The target is the bacterial protein uS5, a component of the small ribosomal subunit. Its binding site is an exposed strand with a short loop leading into it and helices on either side. The binder is a 71-residue helical miniprotein.

Target sequence: MTIKDDFEHFVVDLARVAKVTEGGKTLRIRAAVVIGDRQGNVGFGIGKGYDTAEAVRKAINEAKKNLIKVPIVNGTVPFEIKAKFKSAAVLIKPARPGKGLIAGSVIRSILYLAGYTDVSAKIIGVTKNSLVNALAGIRALEKLAKTYENKLKLKEQLAVKKKNDSNTSN

Starting binder sequence: GITPDDVYEAMIAMFREMAKKDPEIAELLKKNEGVKTAREFIERNKDFFKKRGEDFLLKVFAEMVEKAERQ

Predicted structure:
């Protein structure tokens, strides 16, 4: 029994790309996808195929190899985070319960797939390129997860020190 | 360049995966079996997704369709 088979996906970009072979050039489809299980796991992947279904299937499999686990605290992010990728920049902020996902374009899809219920996000960059904006969003979530883990470690270190100091004062 | 048919295939594949867990999406797909383009699917069903707060799912595909049609 695997819960990993419950991943949903969102296609963020399609392109035709040339593949050079011995007989000349052939065209393939390149698909970029974001996947998520709505339980804090999200991934991004790119796949190529001779048709759209093949490219998407390959992109999903690639995304599963690069999952990130994001913190979901009361349906939202624990703090504000900002990240850039090329000309895209994304700001992600906590929102109060009941506000929903206030985000444009592909960022809202990423937050949905991750399992957030109440998040405000803004695309700050000038680009309309959904692929680049999606990568900025993924990078923001990676940064969020790393920062959250570091904050937990520091908080635990300070709690242990405070307890030890209290014991020695008596 | 990608064609509008490429976009339609990707969009339908996504909704088929959603339909596995969402009976309303499954019924929507069944009602739209005769629809052959992404543009028509989007136009016919934008109110359904808007009512559910899910019109963002269609927006990226609408942009892809527009790009494909300009090429």
């Amino acid at each position: 029994m695997t819960i990993k088979d419950d991943f949903e996906h969102f296609v963020v970009d399609l392109a035709r790309v040339a593949k050079v072979t011995e007989g000349g050039k052939t065209l393939r489809i390149r698909a970029a996808v974001v996947i998520g299980d709505r339980q804090g796991n999200v991934g991004f992947g790119i796949g190529k195929g001779y048709d759209t279904a093949e490219a998407v299937r390959k992109a999903i499999n690639e995304a599963k190899k690069n999952l990130i686990k994001v913190p979901i605290v009361n349906g939202t992010v624990p703090f504000e985070i900002k990240a850039k990728f090329k000309s895209a920049a994304v700001l992600i902020k906590p929102a109060r319960p009941g506000k929903g996902l206030i985000a444009g374009s592909v960022i809202r899809s990423i937050l949905y797939l991750a399992g957030y219920t109440d998040v405000s996000a803004k695309i700050i960059g000038v680009t309309k390129n959904s692929l680049v904006n999606a990568l900025a969003g993924i990078r923001a979530l990676e940064k969020l997860a790393k920062t959250y883990e570091n904050k937990l470690k520091l908080k635990e270190q300070l709690a242990v020190k405070k307890k030890n100091d209290s014991n020695t004062s008596n | 360049g990608i064609t509008p048919d490429d976009v339609y295939e990707a969009m339908i594949a996504m909704f088929r995966e959603m339909a596995k867990k969402d009976p309303e999406i499954a019924e929507l797909l069944k009602k739209n079996e005769g629809v052959k383009t992404a543009r028509e699917f989007i136009e016919r069903n934008k109110d359904f997704f808007k009512k559910r707060g899910e019109d963002f799912l269609l927006k990226v595909f609408a942009e892809m369709v527009e790009k494909a049609e300009r090429q």

The target's strand runs from E8 to R16, flanked by T52, A53 and V56 on one side and S105, R108, S109 and Y112 on the other. The binder meets it mainly through helices 1 and 4. All structures and outcomes here come from calculation, and none from experiment. Each trial edits the template, meaning the best design so far.

## Trial 1: position 13

What does A13->L do in the binder's helix 1?

Predicted affinity rises. Alanine only grazes the target's H9, whereas leucine reaches T52, A53 and V56 on a flanking target helix. The longer side chain probably helps by covering this largely nonpolar patch. L13 enters the template.

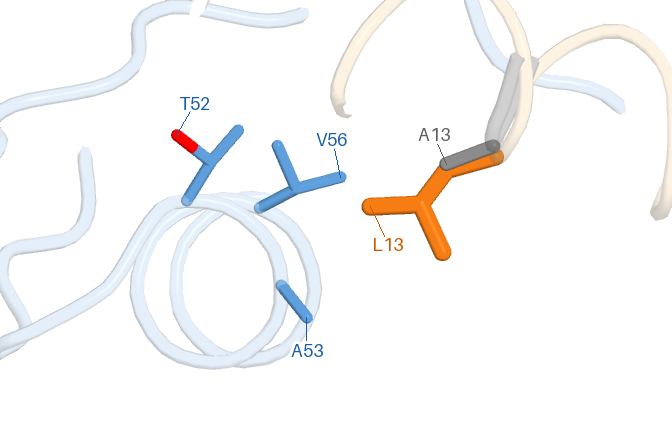
A13->L beside target T52, A53 and V56, with the old side chain gray, the new one orange and target residues blue. Each close-up shows one of several predicted models, with close polar atoms joined by dashes; the description keeps to bonds found in a majority of the models.

## Trial 2: position 9

How does reversing a charge in helix 1 with E9->K fare?

The edit is predicted to be neutral. Glutamate rests against the target's T52, close to the like charge of target D51. Lysine removes that pairing and still touches T52, so charge seems to matter little here. The template keeps E9.

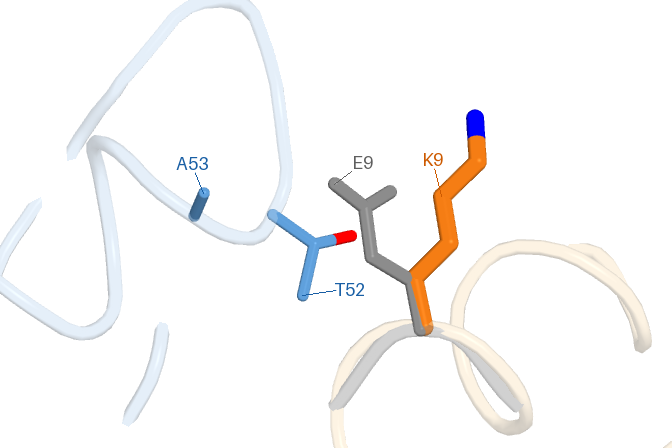
E9->K near target T52 and A53.

## Trial 3: position 61

What follows from enlarging a ring in helix 4 with F61->W?

Predicted binding is weaker. Both rings lie against the target's V11, but with tryptophan the binder's M64 loses target V12 and D13, and its G53 loses a backbone hydrogen bond to target R108. The extra bulk may shift helix 4. F61 stays.

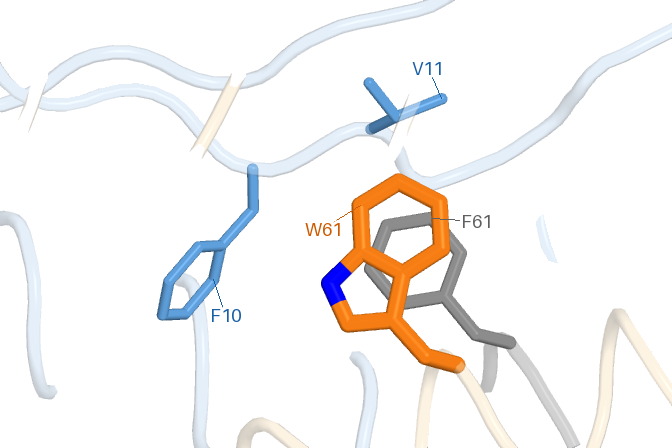
F61->W next to target F10 and V11.

## Trial 4: position 17

What happens when E17->S shortens a side chain in helix 1?

The predicted effect is positive and large. Glutamate merely leans on the target's H9, while serine hydrogen-bonds to both its backbone and its side chain. The binder's M18 also gains contact with target E8. A small hydroxyl group plausibly lets the helix settle close to the strand while satisfying its polar groups. S17 is carried forward.

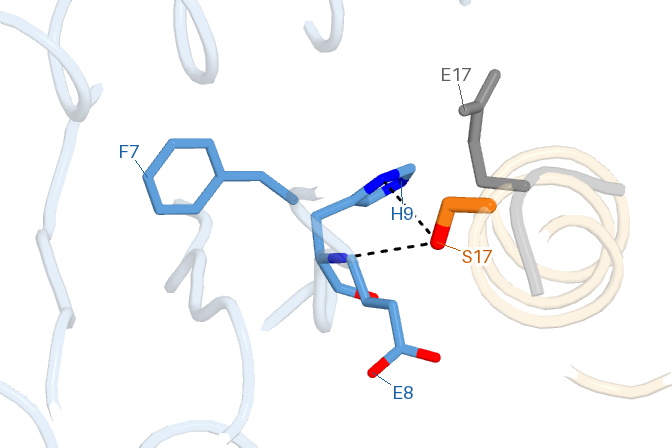
E17->S with target F7, E8 and H9.

## Trial 5: positions 17 and 59

How does the binder respond to S17->R + K59->D?

It comes out behind in the prediction. Arginine forms a salt bridge with target D5, touches target I60 and still hydrogen-bonds to H9, but the bond to that residue's backbone disappears. In helix 4, aspartate settles against target S105, which lysine only brushes. Losing the backbone bond may be costly, though either edit could be responsible. Neither is kept.

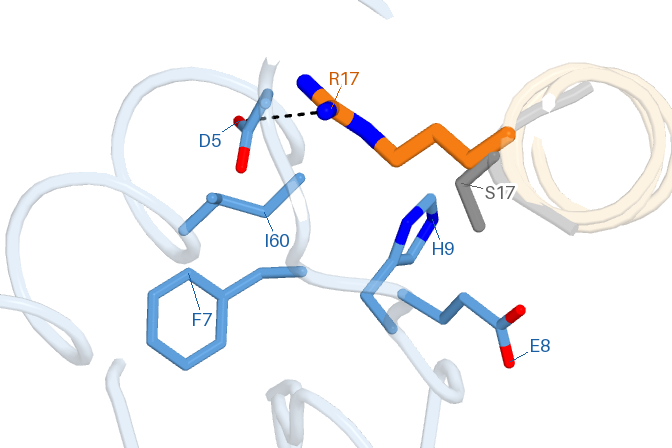
S17->R among target D5, F7, E8, H9 and I60.

## Trial 6: positions 3 and 18

What comes of T3->W + M18->K, in the binder's opening loop and helix 1?

Predicted affinity falls. Tryptophan lies against target R16, which threonine scarcely reaches, and lysine turns methionine's contact with target E8 into a salt bridge. However, the binder's I2 loses target R16 and I29, and its L13 trades target V56 for T52. The lost packing may outweigh the gains, but the edits cannot be judged separately. Both are dropped.

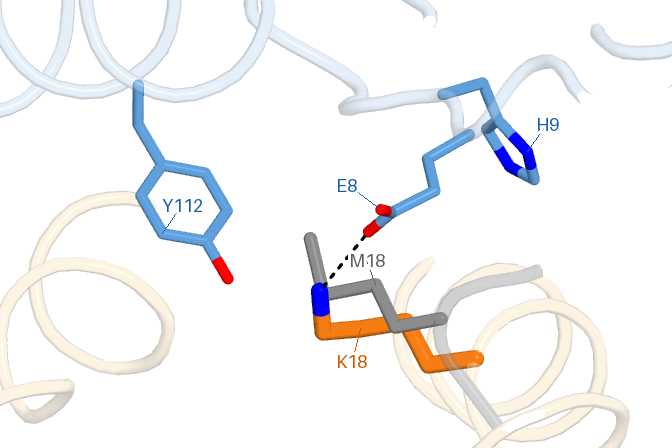
M18->K with target E8, H9 and Y112.

## Trial 7: position 10

What is the effect of A10->V, where helix 1 faces the strand?

It is predicted to be deleterious. Valine keeps alanine's contacts with target V11 and L14 and adds T52. Nearby, the binder's D6 and E9 rearrange around T52, and its I2 loses target I29. A branched side chain may crowd this spot, and valine also suits a helix less well. A10 remains.

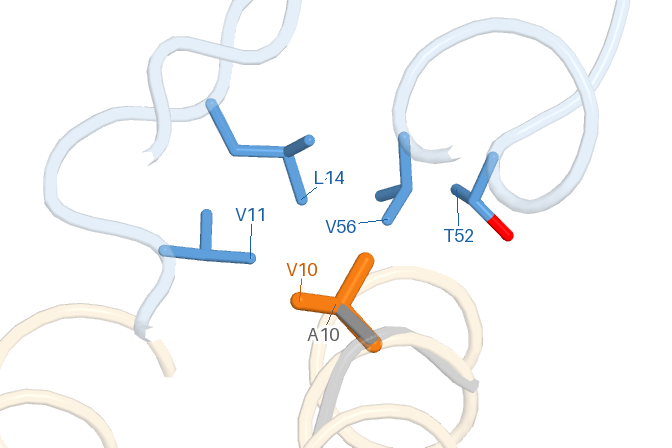
A10->V among target V11, L14, T52 and V56.

## Trial 8: position 17

What does a nonpolar side chain, S17->L, do here?

Predicted binding is much weaker. Leucine touches target H9 but cannot make serine's hydrogen bonds. The binder's M18 also loses target E8, and its V60 loses target F10, while new hydrogen bonds elsewhere fail to compensate. Together with the glutamate and arginine results, this suggests that the position needs a small group able to bond to the strand's backbone. S17 is retained.

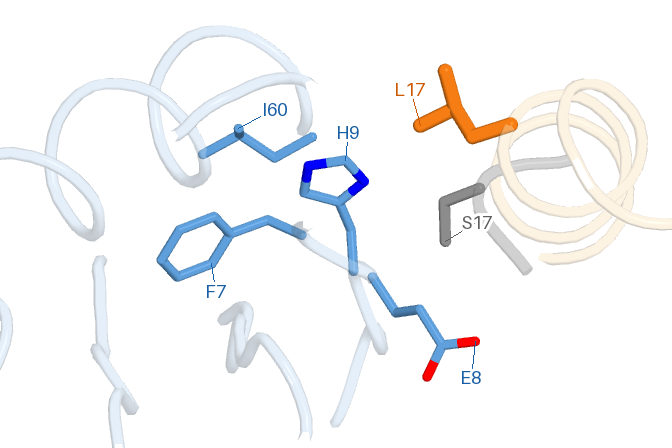
S17->L with target F7, E8, H9 and I60.

## Trial 9: position 14

How does M14->R fare in helix 1?

The design comes out far behind in the prediction. Methionine nestles against target H9 and F10. Arginine keeps F10, forms a salt bridge with E8 and bonds to the H9 backbone, but the binder's S17 loses its hydrogen bonds to H9, and its A10 loses target L14. Arginine seems to displace the serine while bringing a charge into a partly nonpolar spot. The template keeps M14.

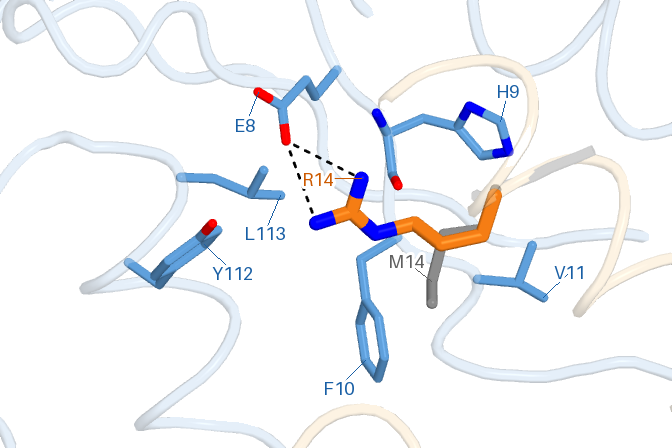
M14->R among target E8, H9, F10, V11, Y112 and L113.

## Trial 10: position 9

What does removing the charge with E9->Q do?

Predicted affinity holds steady. Glutamine keeps the contact with target T52 and adds a hydrogen bond to it. An exposed bond may gain little over bonding to water, which fits the similar results for acidic, basic and uncharged residues here. E9 stays.

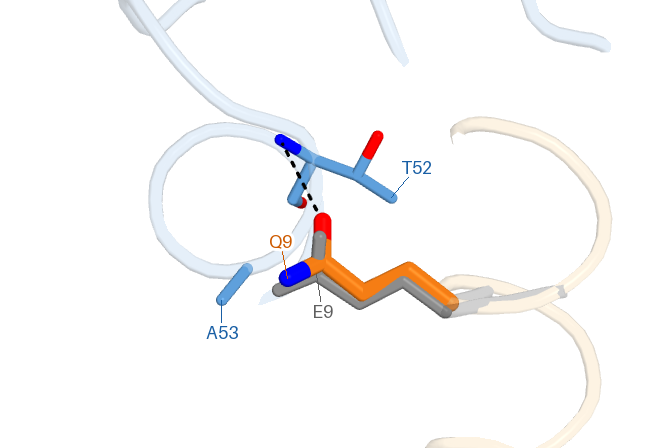
E9->Q near target T52 and A53.

## Trial 11: position 6

What follows from D6->M near the start of helix 1?

The predicted effect is negligible. Aspartate's salt bridge with target R16 gives way to methionine lying against R16 and I29. Either the packing makes up for the bridge or neither contributes much. D6 remains.

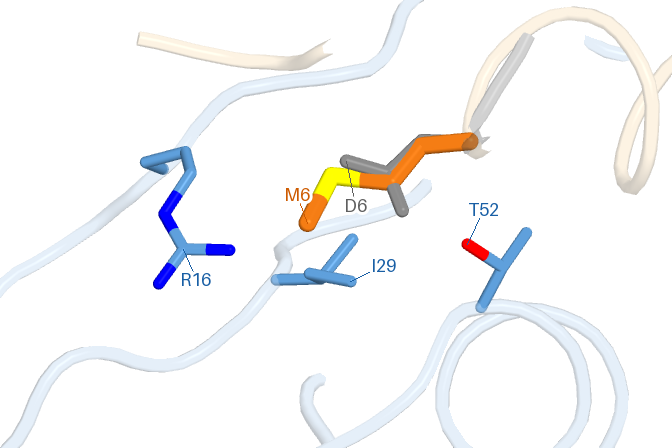
D6->M with target R16, I29 and T52.

## Trial 12: positions 60 and 61

What happens when V60->N + F61->Y brings polar groups into helix 4?

Predicted binding is stronger. Valine touches target F10 and S105, whereas asparagine keeps F10 and hydrogen-bonds to the backbone of V11 and V12. Tyrosine keeps phenylalanine's contact with target V11, adds F10 and also bonds to the V11 backbone. The binder's A10 loses target L14 and its F56 loses S105, but satisfying the strand's backbone probably outweighs this. Both edits enter the template, with their separate shares unknown.

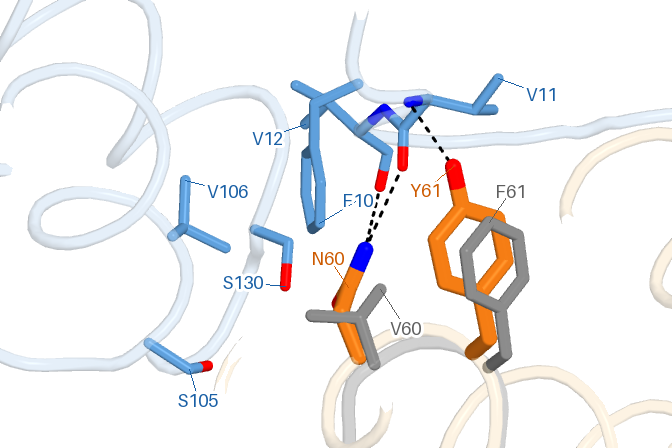
V60->N + F61->Y with target F10, V11, V12, S105, V106 and S130.

## Trial 13: position 57

How does L57->F change things in helix 4?

The predicted effect is negative. Phenylalanine keeps leucine's contacts with target F10 and Y112 and adds S109. Yet the binder's N60 loses its bond to the target's V12 backbone, and its K59 loses S105. The rigid ring may nudge the helix out of place. L57 is kept.

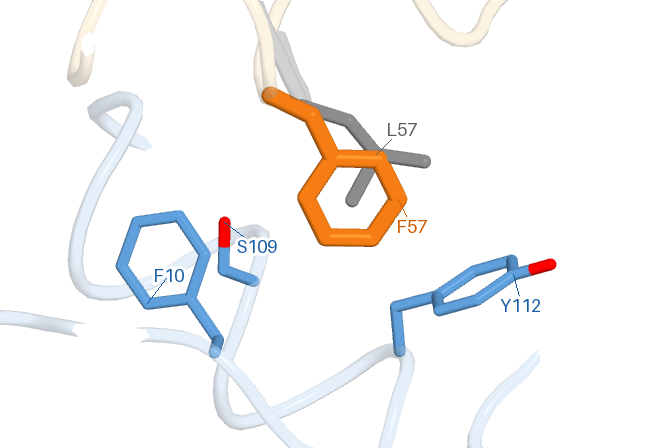
L57->F beside target F10, S109 and Y112.

## Trial 14: position 6

What does the charge reversal D6->R do?

Predicted binding is about the same. The salt bridge with target R16 becomes a pairing of like charges, while arginine touches target I29 and the binder's E9 and L13 gain interactions with T52. As with methionine, the bridge appears dispensable. The template keeps D6.

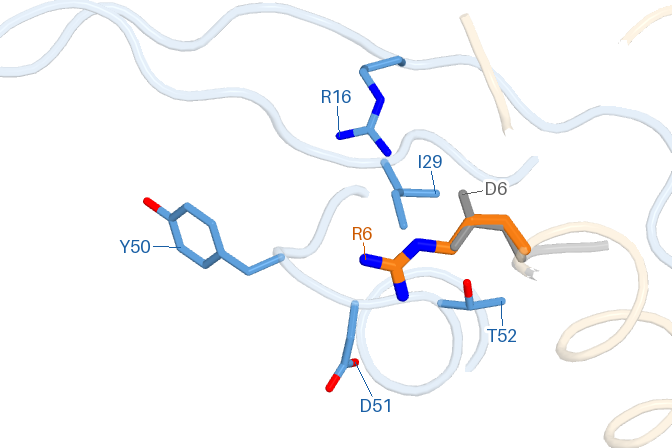
D6->R with target R16, I29, Y50, D51 and T52.

## Trial 15: position 61

What is the result of replacing the ring through Y61->I?

The edit is predicted to be neutral. Tyrosine touches target F10 and V11 and bonds to the V11 backbone, while isoleucine makes no consistent contact. The contacts do not explain this tolerance. It hints that N60 supplies much of the gain in trial 12, although V60->N is never tried alone. Y61 stays.

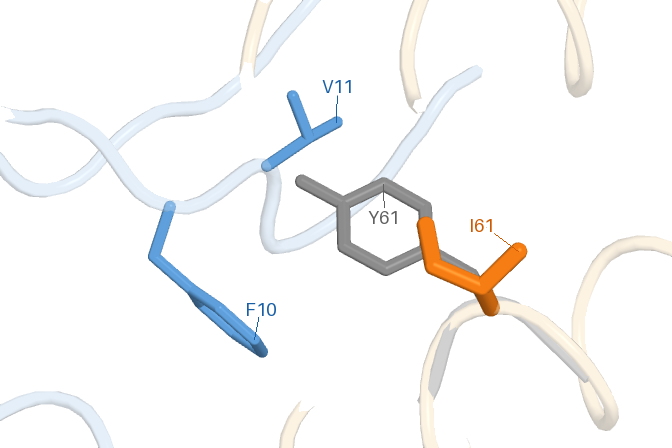
Y61->I next to target F10 and V11.

## What the target wants

The best design overall carries A13->L + E17->S + V60->N + F61->Y. Its predicted binding is much stronger than that of the start, and its interface is modelled with confidence.

Final binder sequence: GITPDDVYEAMILMFRSMAKKDPEIAELLKKNEGVKTAREFIERNKDFFKKRGEDFLLKNYAEMVEKAERQ

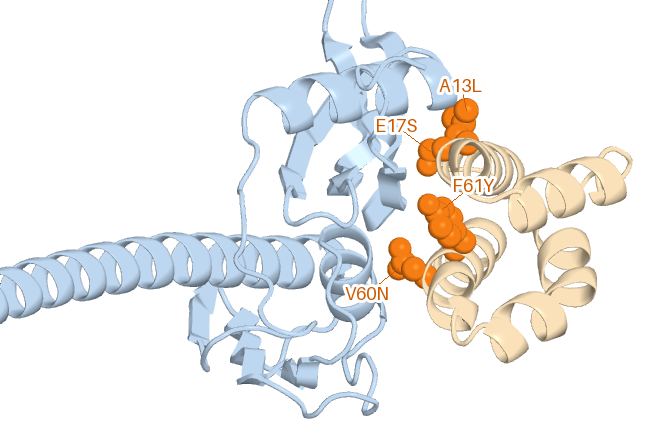
The final complex, with the target pale blue, the binder pale orange and side chains that differ from the start shown as orange spheres.

The predictions favor a binder that hydrogen-bonds to the backbone of the target's exposed strand through compact polar side chains: serine at binder position 17 for target H9, and probably asparagine at 60 for target V11 and V12. Around these they favor well-fitted nonpolar residues, with leucine at 13 against target A53 and V56, alanine at 10 against V11, methionine at 14 against H9 and F10, and leucine at 57 against F10 and Y112.

Binder positions 6 and 9 tolerate varied chemistry, and 61 accepts tyrosine or isoleucine alongside N60. The predictions disfavor longer side chains at 17, arginine at 14, valine at 10, phenylalanine at 57 and tryptophan at 61. Above all, they argue against adding a salt bridge or extra bulk at the expense of the bonds to the strand's backbone.